Side-chain variants of a nanobody against a polymerase beta nucleotidyltransferase domain

The target was a polymerase beta nucleotidyltransferase domain-containing protein, taken as this sequence: MELNPKLSKIIETIKSHPKVIAIYLFGSHAKGNATPLSDIDIAVIMENPTPESEADIGSLSSPEIDVVLFHRLPLHIKHEVFKYGRELFVRDEEKLAEIKFRVMREYLDTSRMYKRISSEVLG

The starting binder was a nanobody of 116 residues: QLQLVESGGGLVQAGGSMRLSCAASGTIPIDRWGWHRQAPGKQRELVAKISDGYPFYDDSVKGRFTISRDNTKNTVYLQMNSLKVEDTAVYYCAALSLIYGMRKYWGQGTQVTVSS

This is the structural model for those sequences.
Amino acid sequence: MELNPKLSKIIETIKSHPKVIAIYLFGSHAKGNATPLSDIDIAVIMENPTPESEADIGSLSSPEIDVVLFHRLPLHIKHEVFKYGRELFVRDEEKLAEIKFRVMREYLDTSRMYKRISSEVLG
Amino acid sequence: QLQLVESGGGLVQAGGSMRLSCAASGTIPIDRWGWHRQAPGKQRELVAKISDGYPFYDDSVKGRFTISRDNTKNTVYLQMNSLKVEDTAVYYCAALSLIYGMRKYWGQGTQVTVSS
């Protein structure tokens, strides 16, 4: 994927916000199946977000670029961000590792519950 | 499956106004809405989108078109004012619900024809 001037400017603006821990490219551009009609999807991981900080980041979307708040994503999509996403910026590796671990645990716990329900239906 | 139904297209004179609507089936919340258009012999292009409550517009329609949503009806609107012959196209509604992943779903299109 090419870095265009608009994407670069948005990333630099996001990086400057003190609550931002990391920025990920995700969605079709990260999976390599983007089309000309595909938006660029950027997930922003924040520490202790507030309504004001959420607005600061969320309002940076543009026609071509969707800026998404990671904490608002469904668990399945959070897992996809880490599995298939591309890290564009990381401020704090330790805090990011904690978030990755929490998402992985939650994801596995959900999978165990689904597996138990499936087993009960089949049993 | 997410089904989208556009309505409101038709024939209008230049300078006129028209409102397009698009309703999503069921009760699944829509996270992103968009309107695209495809003129004869051209590629489909974005006209307007609303993402996380923030509207964005192609430069060719800024100040003339307004995108809005009604979450209670699971519906998106495109108000088109000061229409030009160049706005003639098939207009497509697009939607994305994060429950269904990152794939966009599309309507069948509605023809908008602006006569001089």
């Amino acid at each position: 994927m090419e870095l265009n001037p608009k994407l670069s400017k948005i990333i630099e603006t996001i990086k400057s916000h003190p609550k931002v821990i990391a920025i990920y490219l995700f969605g079709s551009h990260a999976k390599g199946n983007a089309t000309p009609l595909s938006d660029i999807d950027i997930a922003v991981i924040m520490e202790n977000p507030t309504p004001e900080s959420e607005a600061d980041i969320g309002s940076l979307s543009s026609p071509e670029i969707d800026v998404v708040l990671f904490h608002r994503l469904p668990l399945h999509i959070k897992h996809e961000v880490f599995k298939y996403g591309r890290e564009l910026f990381v401020r704090d590796e330790e805090k990011l590792a904690e978030i990755k671990f929490r998402v992985m645990r939650e994801y596995l716990d959900t999978s165990r519950m689904y597996k138990r329900i499936s087993s009960e239906v089949l049993g | 499956q997410l089904q989208l139904v556009e309505s409101g297209g038709g024939l209008v004179q230049a300078g006129g106004s028209m409102r397009l609507s698009c309703a999503a089936s069921g009760t699944i919340p829509i996270d992103r809405w968009g309107w695209h258009r495809q003129a004869p012999g051209k590629q489909r292009e974005l006209v307007a989108k609303i993402s996380d409550g923030y509207p964005f517009y192609d430069d060719s329609v800024k100040g003339r078109f307004t995108i809005s949503r009604d979450n209670t009806k699971n519906t998106v609107y495109l108000q088109m004012n000061s229409l030009k012959v160049e706005d003639t196209a098939v207009y497509y509604c697009a939607a994305l619900s994060l429950i269904y992943g990152m794939r966009k779903y599309w309507g069948q299109g509605t023809q908008v024809t602006v006569s001089s």

The site was built around the target's strand residues Asp41, Asp66, Val68 and Leu69. These aspartates formed an acidic patch with Asp39, while the loop from Ser61 to Pro63 offered backbone hydrogen bonds, and Phe26, Leu73 and Ile77 supplied nonpolar surface. Numbering runs sequentially along each chain and follows no antibody scheme. Nothing here was measured; every structure and every effect is a prediction. Each step was compared with the reference, meaning the best design up to that point.

The first step put methionine in place of the binder's Arg32, in CDR1, and the complex was predicted to be less stable. The arginine had formed salt bridges with the target's Asp41 and Asp66 and lain against the latter. With methionine, the binder could not be placed reliably, plausibly because a neutral chain does nothing to offset an acidic patch. Arg32 stayed.

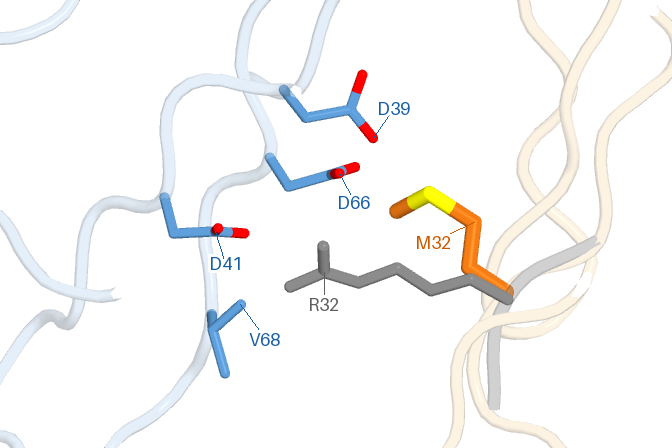
Methionine (orange) in place of Arg32 (gray), overlaid on the reference pose, with target Asp39, Asp41 and Asp66 in blue. Throughout, dashed lines are the polar contacts of just the one model drawn; a bond that most other predictions lack is treated as absent in the text.

Once tyrosine was introduced in place of Phe56, in CDR2, the nanobody became a weaker binder in the prediction. The phenyl ring had rested on the target's Ser61, Ser62 and Pro63. The variant gave no trustworthy arrangement to inspect, so I can only suppose that the added hydroxyl was hard to accommodate against that loop. The mutation was dropped.

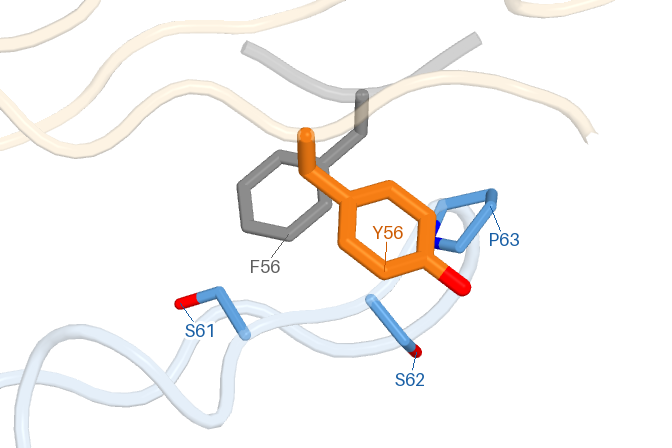
Tyrosine in place of Phe56, beside target Ser61, Ser62 and Pro63.

Our model suggested that isoleucine in place of the binder's Leu98, in CDR3, hindered recognition of the target. Leucine had leaned on the target's Pro74, whereas the isoleucine variant had no well-defined binding mode. Since these residues are isomers, shape was the likely cause: isoleucine branches right next to the backbone. The reference kept leucine.

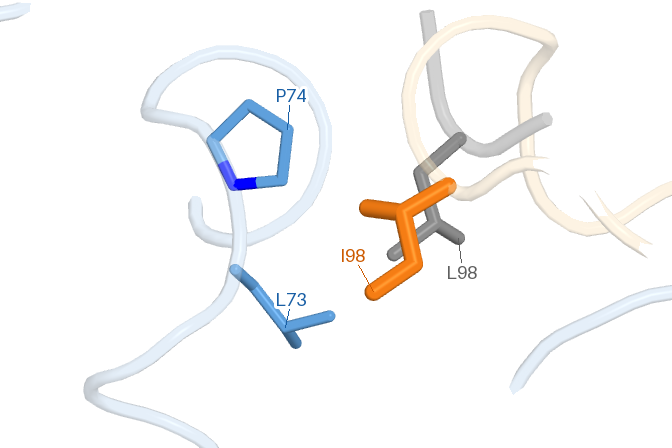
Isoleucine in place of Leu98, near target Leu73 and Pro74.

Per the model, valine in place of the same Leu98 probably impaired recognition too. The packing against the target's Pro74 again gave way to an uncertain complex, and the mutation was set aside. Valine shares isoleucine's early branch and is shorter, which suggested that this position needed its bulk farther from the backbone.

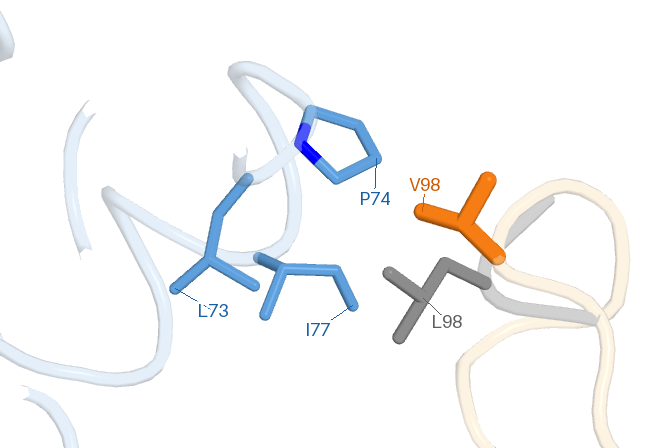
Valine in place of Leu98, superimposed on the reference pose, with target Leu73, Pro74 and Ile77.

Assuming the binder acquired arginine in place of Met102, in CDR3, the complex was expected to be less stable. Methionine had lain against the target's Phe26, Asp41 and Ile77. Arginine might seem a natural partner for that aspartate, but no convincing complex emerged, perhaps because its charge suited the neighbouring nonpolar side chains poorly. The starting design remained the reference.

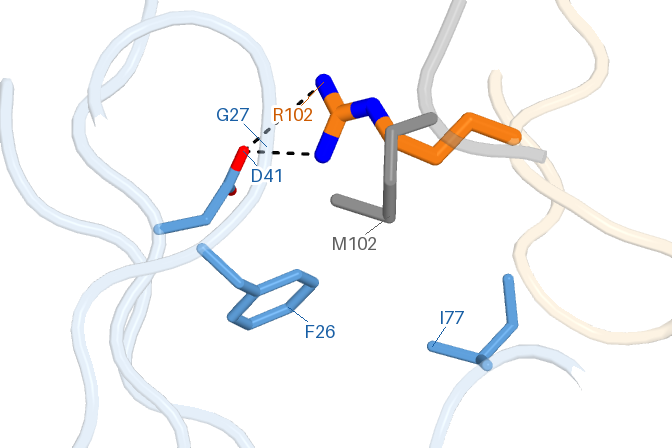
Arginine in place of Met102, among target Phe26, Gly27, Asp41 and Ile77.

With glutamine introduced in place of Asp52, in CDR2, the nanobody became a tighter binder by the model's estimate. The aspartate had made a salt bridge with the target's Arg72. Glutamine gave that up, hydrogen-bonding instead to the target backbone at Val67 and packing against Val68. Its amide reaches farther and can donate a hydrogen bond, and engaging the strand was apparently worth more than the ion pair. Gln52 was carried forward.

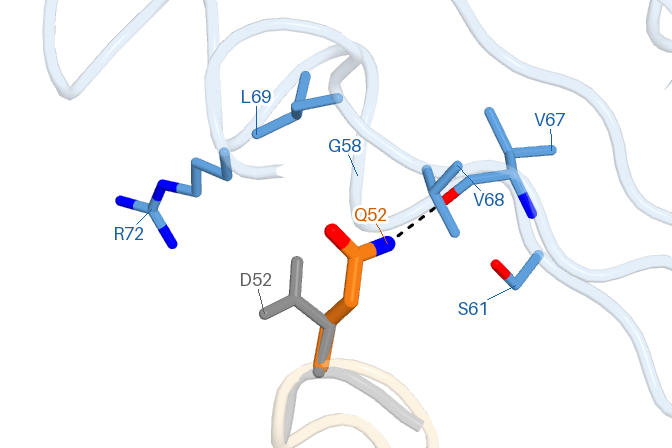
Glutamine in place of Asp52, with target Val67, Val68, Leu69 and Arg72.

The model indicated that aspartate in place of the binder's Ser51, also in CDR2, severely hindered recognition. The serine hydroxyl had hydrogen-bonded to the target's Asp66, and the variant could not be positioned with any assurance. The likely trouble was that a donor had been exchanged for a carboxylate facing another carboxylate. Ser51 was retained.

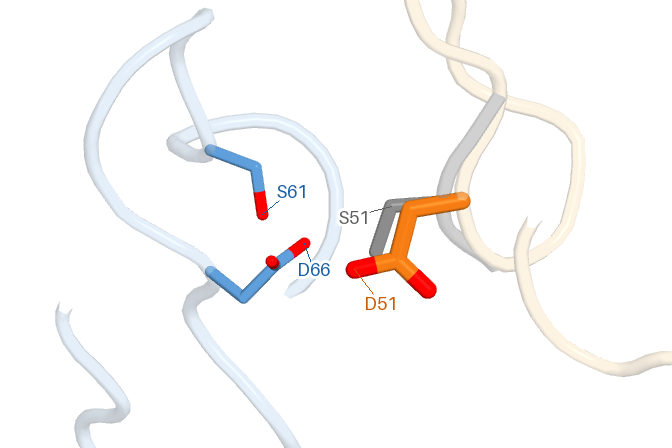
Aspartate in place of Ser51, laid over the reference pose, with target Ser61 and Asp66.

According to the model, phenylalanine in place of the binder's Gly101, in CDR3, probably impaired recognition. Glycine had only grazed the target's His76 and Ile77, and adding a ring left the binding geometry unresolved. There may have been too little room, or the loop may have needed glycine's flexibility; the contacts did not settle which. Glycine stayed.

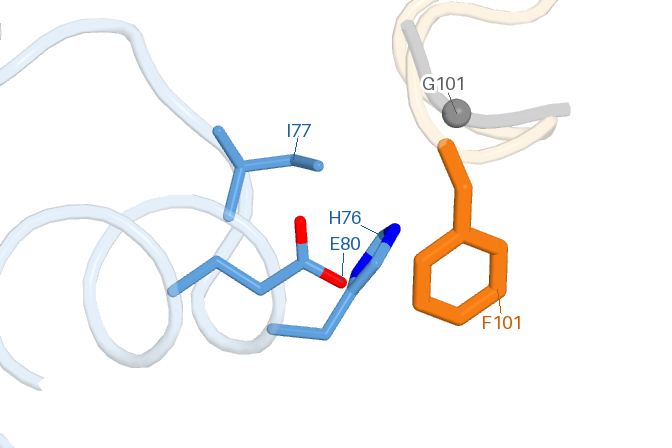
Phenylalanine in place of Gly101, near target His76, Ile77 and Glu80.

When the binder acquired tyrosine in place of Met102, the computed complex was far more stable. Where methionine had touched the target's Phe26, Asp41 and Ile77, tyrosine lay against Phe26 and Gly27 and hydrogen-bonded to Glu80. A neutral ring with a polar tip seemed well matched to a nonpolar surface bordered by a carboxylate.

The rest of the interface shifted as well. The binder's Gln52 gained packing against the target's Leu69 and Arg72, plus a hydrogen bond from its own backbone to that arginine. Meanwhile the binder's Arg44 and Lys49 lost their packing with target Leu37 and Pro63, respectively, and its Ser51 let go of target Asp66. The design with Gln52 and Tyr102 became the reference.

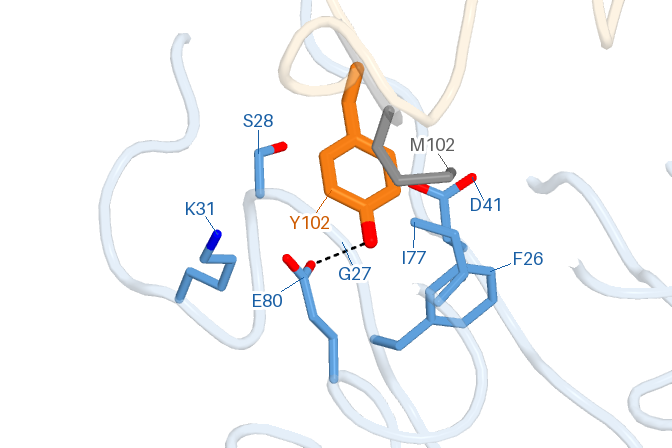
Tyrosine in place of Met102, with target Phe26, Gly27, Asp41, Ile77 and Glu80.

Once tyrosine stood in place of Ile99, in CDR3, the nanobody was predicted to bind about as tightly as before. Isoleucine had made no persistent contact with the target, while tyrosine reached the target's Pro74. That extra touch apparently brought little net benefit, and it was not carried forward.

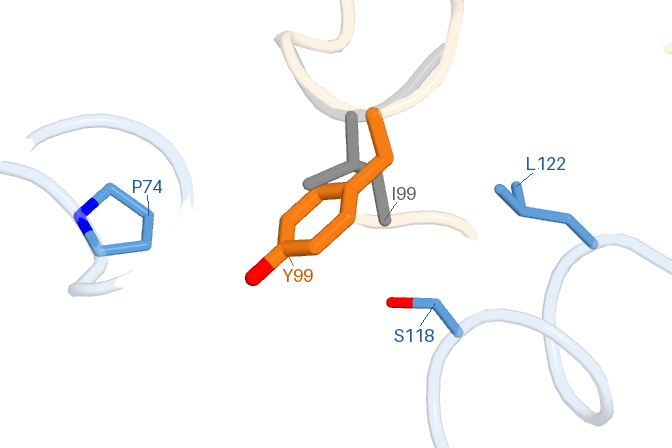
Tyrosine in place of Ile99, near target Pro74, Ser118 and Leu122.

Our model suggested that methionine in place of the binder's Lys49, in CDR2, greatly hindered recognition. In the reference, lysine donated a hydrogen bond to the target backbone at Ser62 and paired with Asp66. Methionine is similarly slender but can do neither, which may explain why no dependable complex was found. Lys49 was kept.

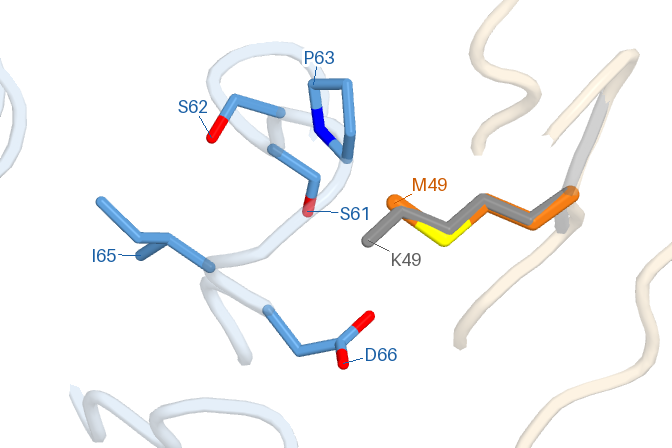
Methionine in place of Lys49, overlaid on the reference pose, with target Ser62, Pro63, Ile65 and Asp66.

Per the model, arginine in place of Lys49 probably left recognition intact. It preserved the salt bridge to the target's Asp66 and hydrogen-bonded to the backbone of Ser62, Pro63 and Ile65. Elsewhere, the binder's Arg32 paired with target Asp39, its Ser51 regained target Asp66, and its Phe56 touched target Ser61. The richer network gave no clear advantage, suggesting that either positively charged donor could do the job. The reference kept lysine.

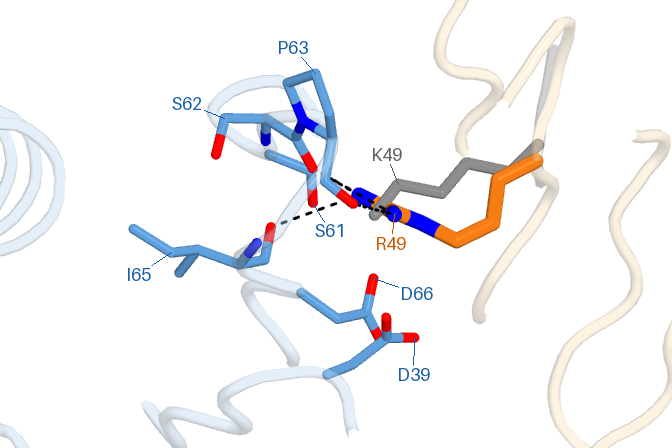
Arginine in place of Lys49, beside target Asp39, Ser62, Pro63, Ile65 and Asp66.

Assuming the binder took alanine in place of Tyr54, in CDR2, the complex was expected to be much less stable. The tyrosine had covered the target's Glu54, Ala55, Gly58 and Leu69 and hydrogen-bonded to Arg72. A methyl group presumably left that surface bare, and the variant, which had no credible docked arrangement, was discarded.

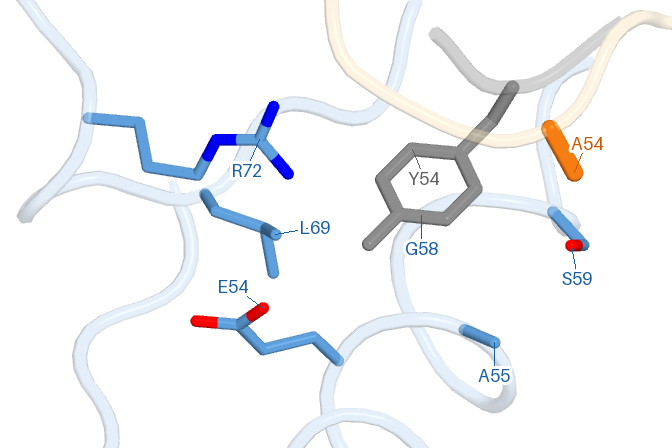
Alanine in place of the binder's Tyr54, superimposed on the reference pose, with target Glu54, Ala55, Gly58, Leu69 and Arg72.

Once tyrosine was introduced in place of Lys49, the nanobody became a far weaker binder in the prediction. Lysine's links to the target's Ser62 backbone and Asp66 gave way to a complex too uncertain to interpret. Tyrosine can donate a hydrogen bond, but a bulky, neutral ring was probably a poor substitute for a flexible cation. Lysine again stayed.

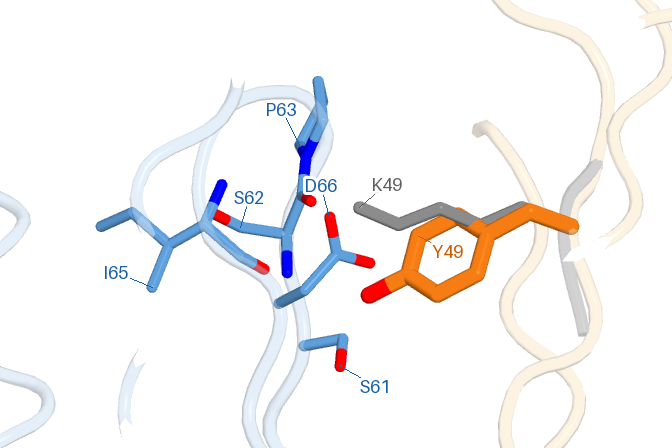
Tyrosine in place of Lys49, laid over the reference pose, with target Ser62, Pro63, Ile65 and Asp66.

The model indicated that tyrosine in place of the binder's Leu98 enhanced recognition. In the current reference, leucine rested on the target's Ile77, and tyrosine extended that contact to Phe26 and Leu73. The ring seemed to span a hydrophobic patch that the smaller side chains could not cover. The binder's Arg32 also gained packing and a salt bridge with target Asp39, while target Asp66 recovered its hydrogen bond from Ser51 and lost its salt bridge with Lys49. Tyr98 joined Gln52 and Tyr102 in the reference.

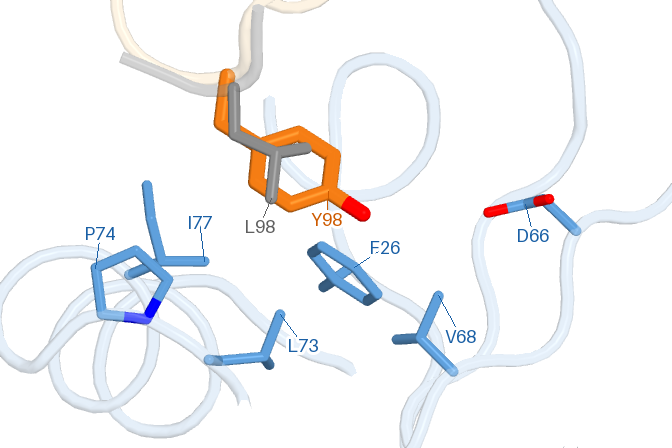
Tyrosine in place of Leu98, among target Phe26, Leu73, Pro74 and Ile77.

According to the model, threonine in place of the binder's Tyr54 probably impaired recognition severely. Here the tyrosine had lain across the target's Ala55, Gly58, Leu69 and Arg72, hydrogen-bonding to the arginine. The threonine variant could not be seated reliably and was rejected. A hydroxyl so close to the backbone presumably replaced neither the ring's surface nor its reach.

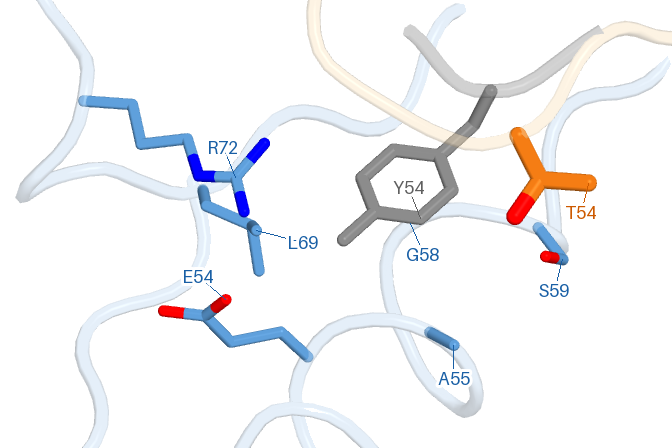
Threonine in place of Tyr54, overlaid on the reference pose, with target Ala55, Gly58, Leu69 and Arg72.

When the binder acquired proline in place of Tyr98, the modelled complex was far less stable. Proline touched the target's Pro74 and Ile77, and its backbone accepted a hydrogen bond from His76, but it no longer reached Phe26 or Leu73. The binder's Arg32 lost its hold on target Asp39, as did its Ser51 on target Asp66. Restored pairing of binder Lys49 with Asp66, and new packing of binder Tyr102 against Ile77, did not compensate. I would suspect the lost ring, possibly together with proline's constraint on the loop. Tyr98 was retained.

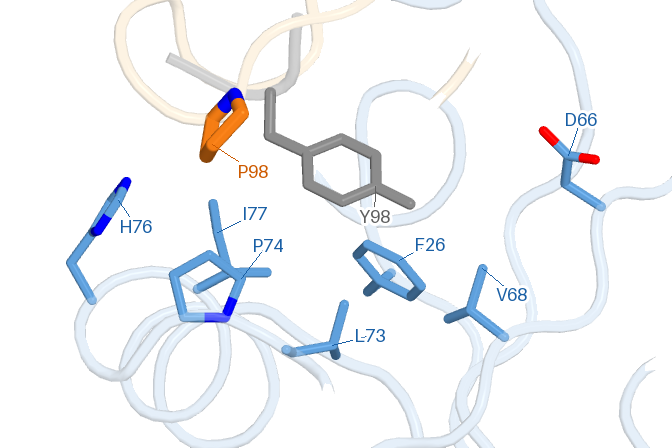
Proline in place of Tyr98, with target Phe26, Leu73, Pro74, His76 and Ile77.

With leucine in place of Tyr54, the nanobody was predicted to be a weaker binder. Leucine held on to the target's Leu69 but lost Ala55, Gly58 and Arg72, including the hydrogen bond. Although the binder's Lys49 regained target Asp66 and its Phe56 met target Ser61, an aliphatic chain seemed to do only part of the tyrosine's work. The reference was unchanged.

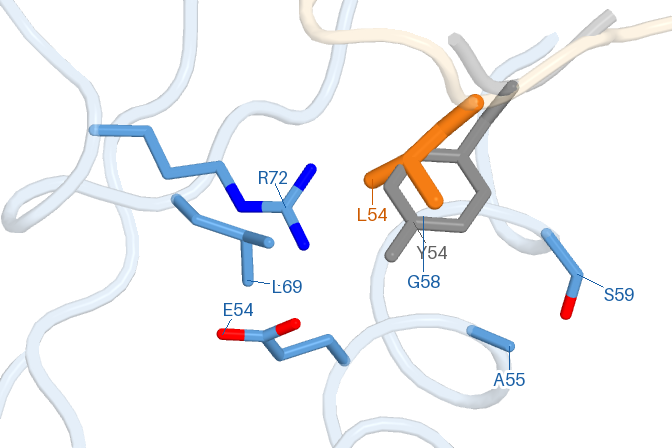
Leucine in place of Tyr54, near target Ala55, Gly58, Leu69 and Arg72.

Our model suggested that tryptophan in place of the binder's Tyr54 hindered recognition. The indole kept the packing against the target's Ala55, Gly58, Leu69 and Arg72 and spread onto Glu54 and Ser59, but it made no hydrogen bond to Arg72. Broader coverage apparently could not replace a well-placed hydroxyl, and tyrosine stayed.

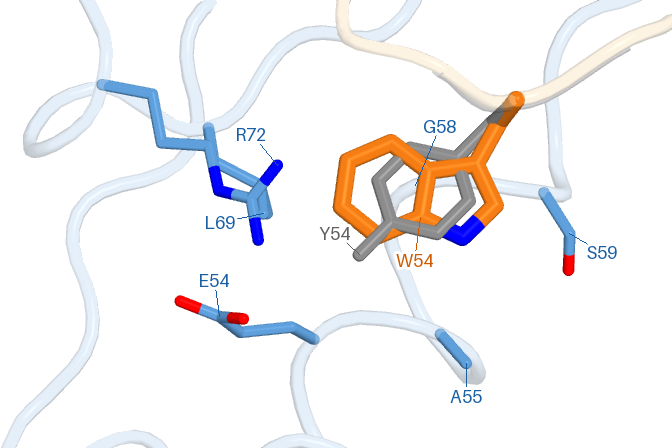
Tryptophan in place of the binder's Tyr54, with target Glu54, Ala55, Gly58, Ser59, Leu69 and Arg72.

The best design overall carried glutamine in place of Asp52, tyrosine in place of Leu98 and tyrosine in place of Met102. It ranked far above the start, and its interface was predicted with confidence.

Its sequence was: QLQLVESGGGLVQAGGSMRLSCAASGTIPIDRWGWHRQAPGKQRELVAKISQGYPFYDDSVKGRFTISRDNTKNTVYLQMNSLKVEDTAVYYCAALSYIYGYRKYWGQGTQVTVSS

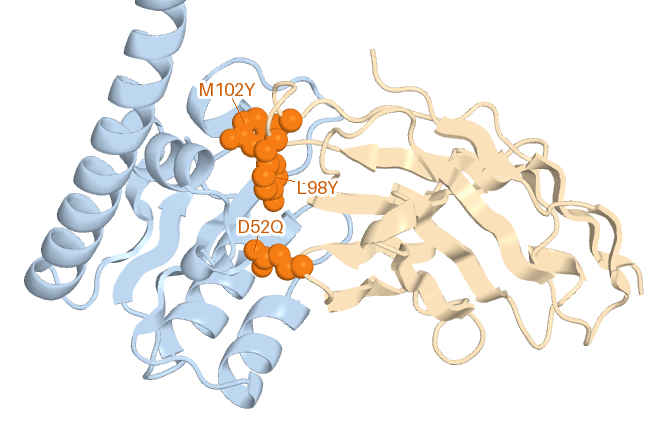
The whole final complex, with the target in pale blue, the binder in pale orange, and the side chains of Gln52, Tyr98 and Tyr102 as orange spheres.

Taken together, the predictions favored a binder that met the target's Asp39, Asp41 and Asp66 with positive charges and hydrogen-bond donors, supplied in the final design by Arg32, Lys104 and Ser51. Binder position 49 did best with lysine or arginine, both able to bond to the target backbone around Ser62, while the binder's Phe56 and Leu46 rested on the same loop. At binder position 52, a neutral glutamine that engaged the target strand was preferred to an aspartate paired with Arg72.

The predictions also favored tyrosine at binder positions 54, 98 and 102. Tyr54 covered the target's Ala55, Gly58 and Leu69 while bonding to Arg72, Tyr98 spanned Phe26, Leu73 and Ile77, and Tyr102 lay along Phe26 to Ser28 while bonding to Glu80. On the binder, they argued against losing the charge at 32 or 49, placing an acid at 51 or arginine at 102, adding a hydroxyl at 56 or a phenyl ring at 101, and using proline or beta-branched residues at 98. At position 54, small side chains were the most costly in the model, and even leucine and tryptophan fell short of a ring that both packed and hydrogen-bonded.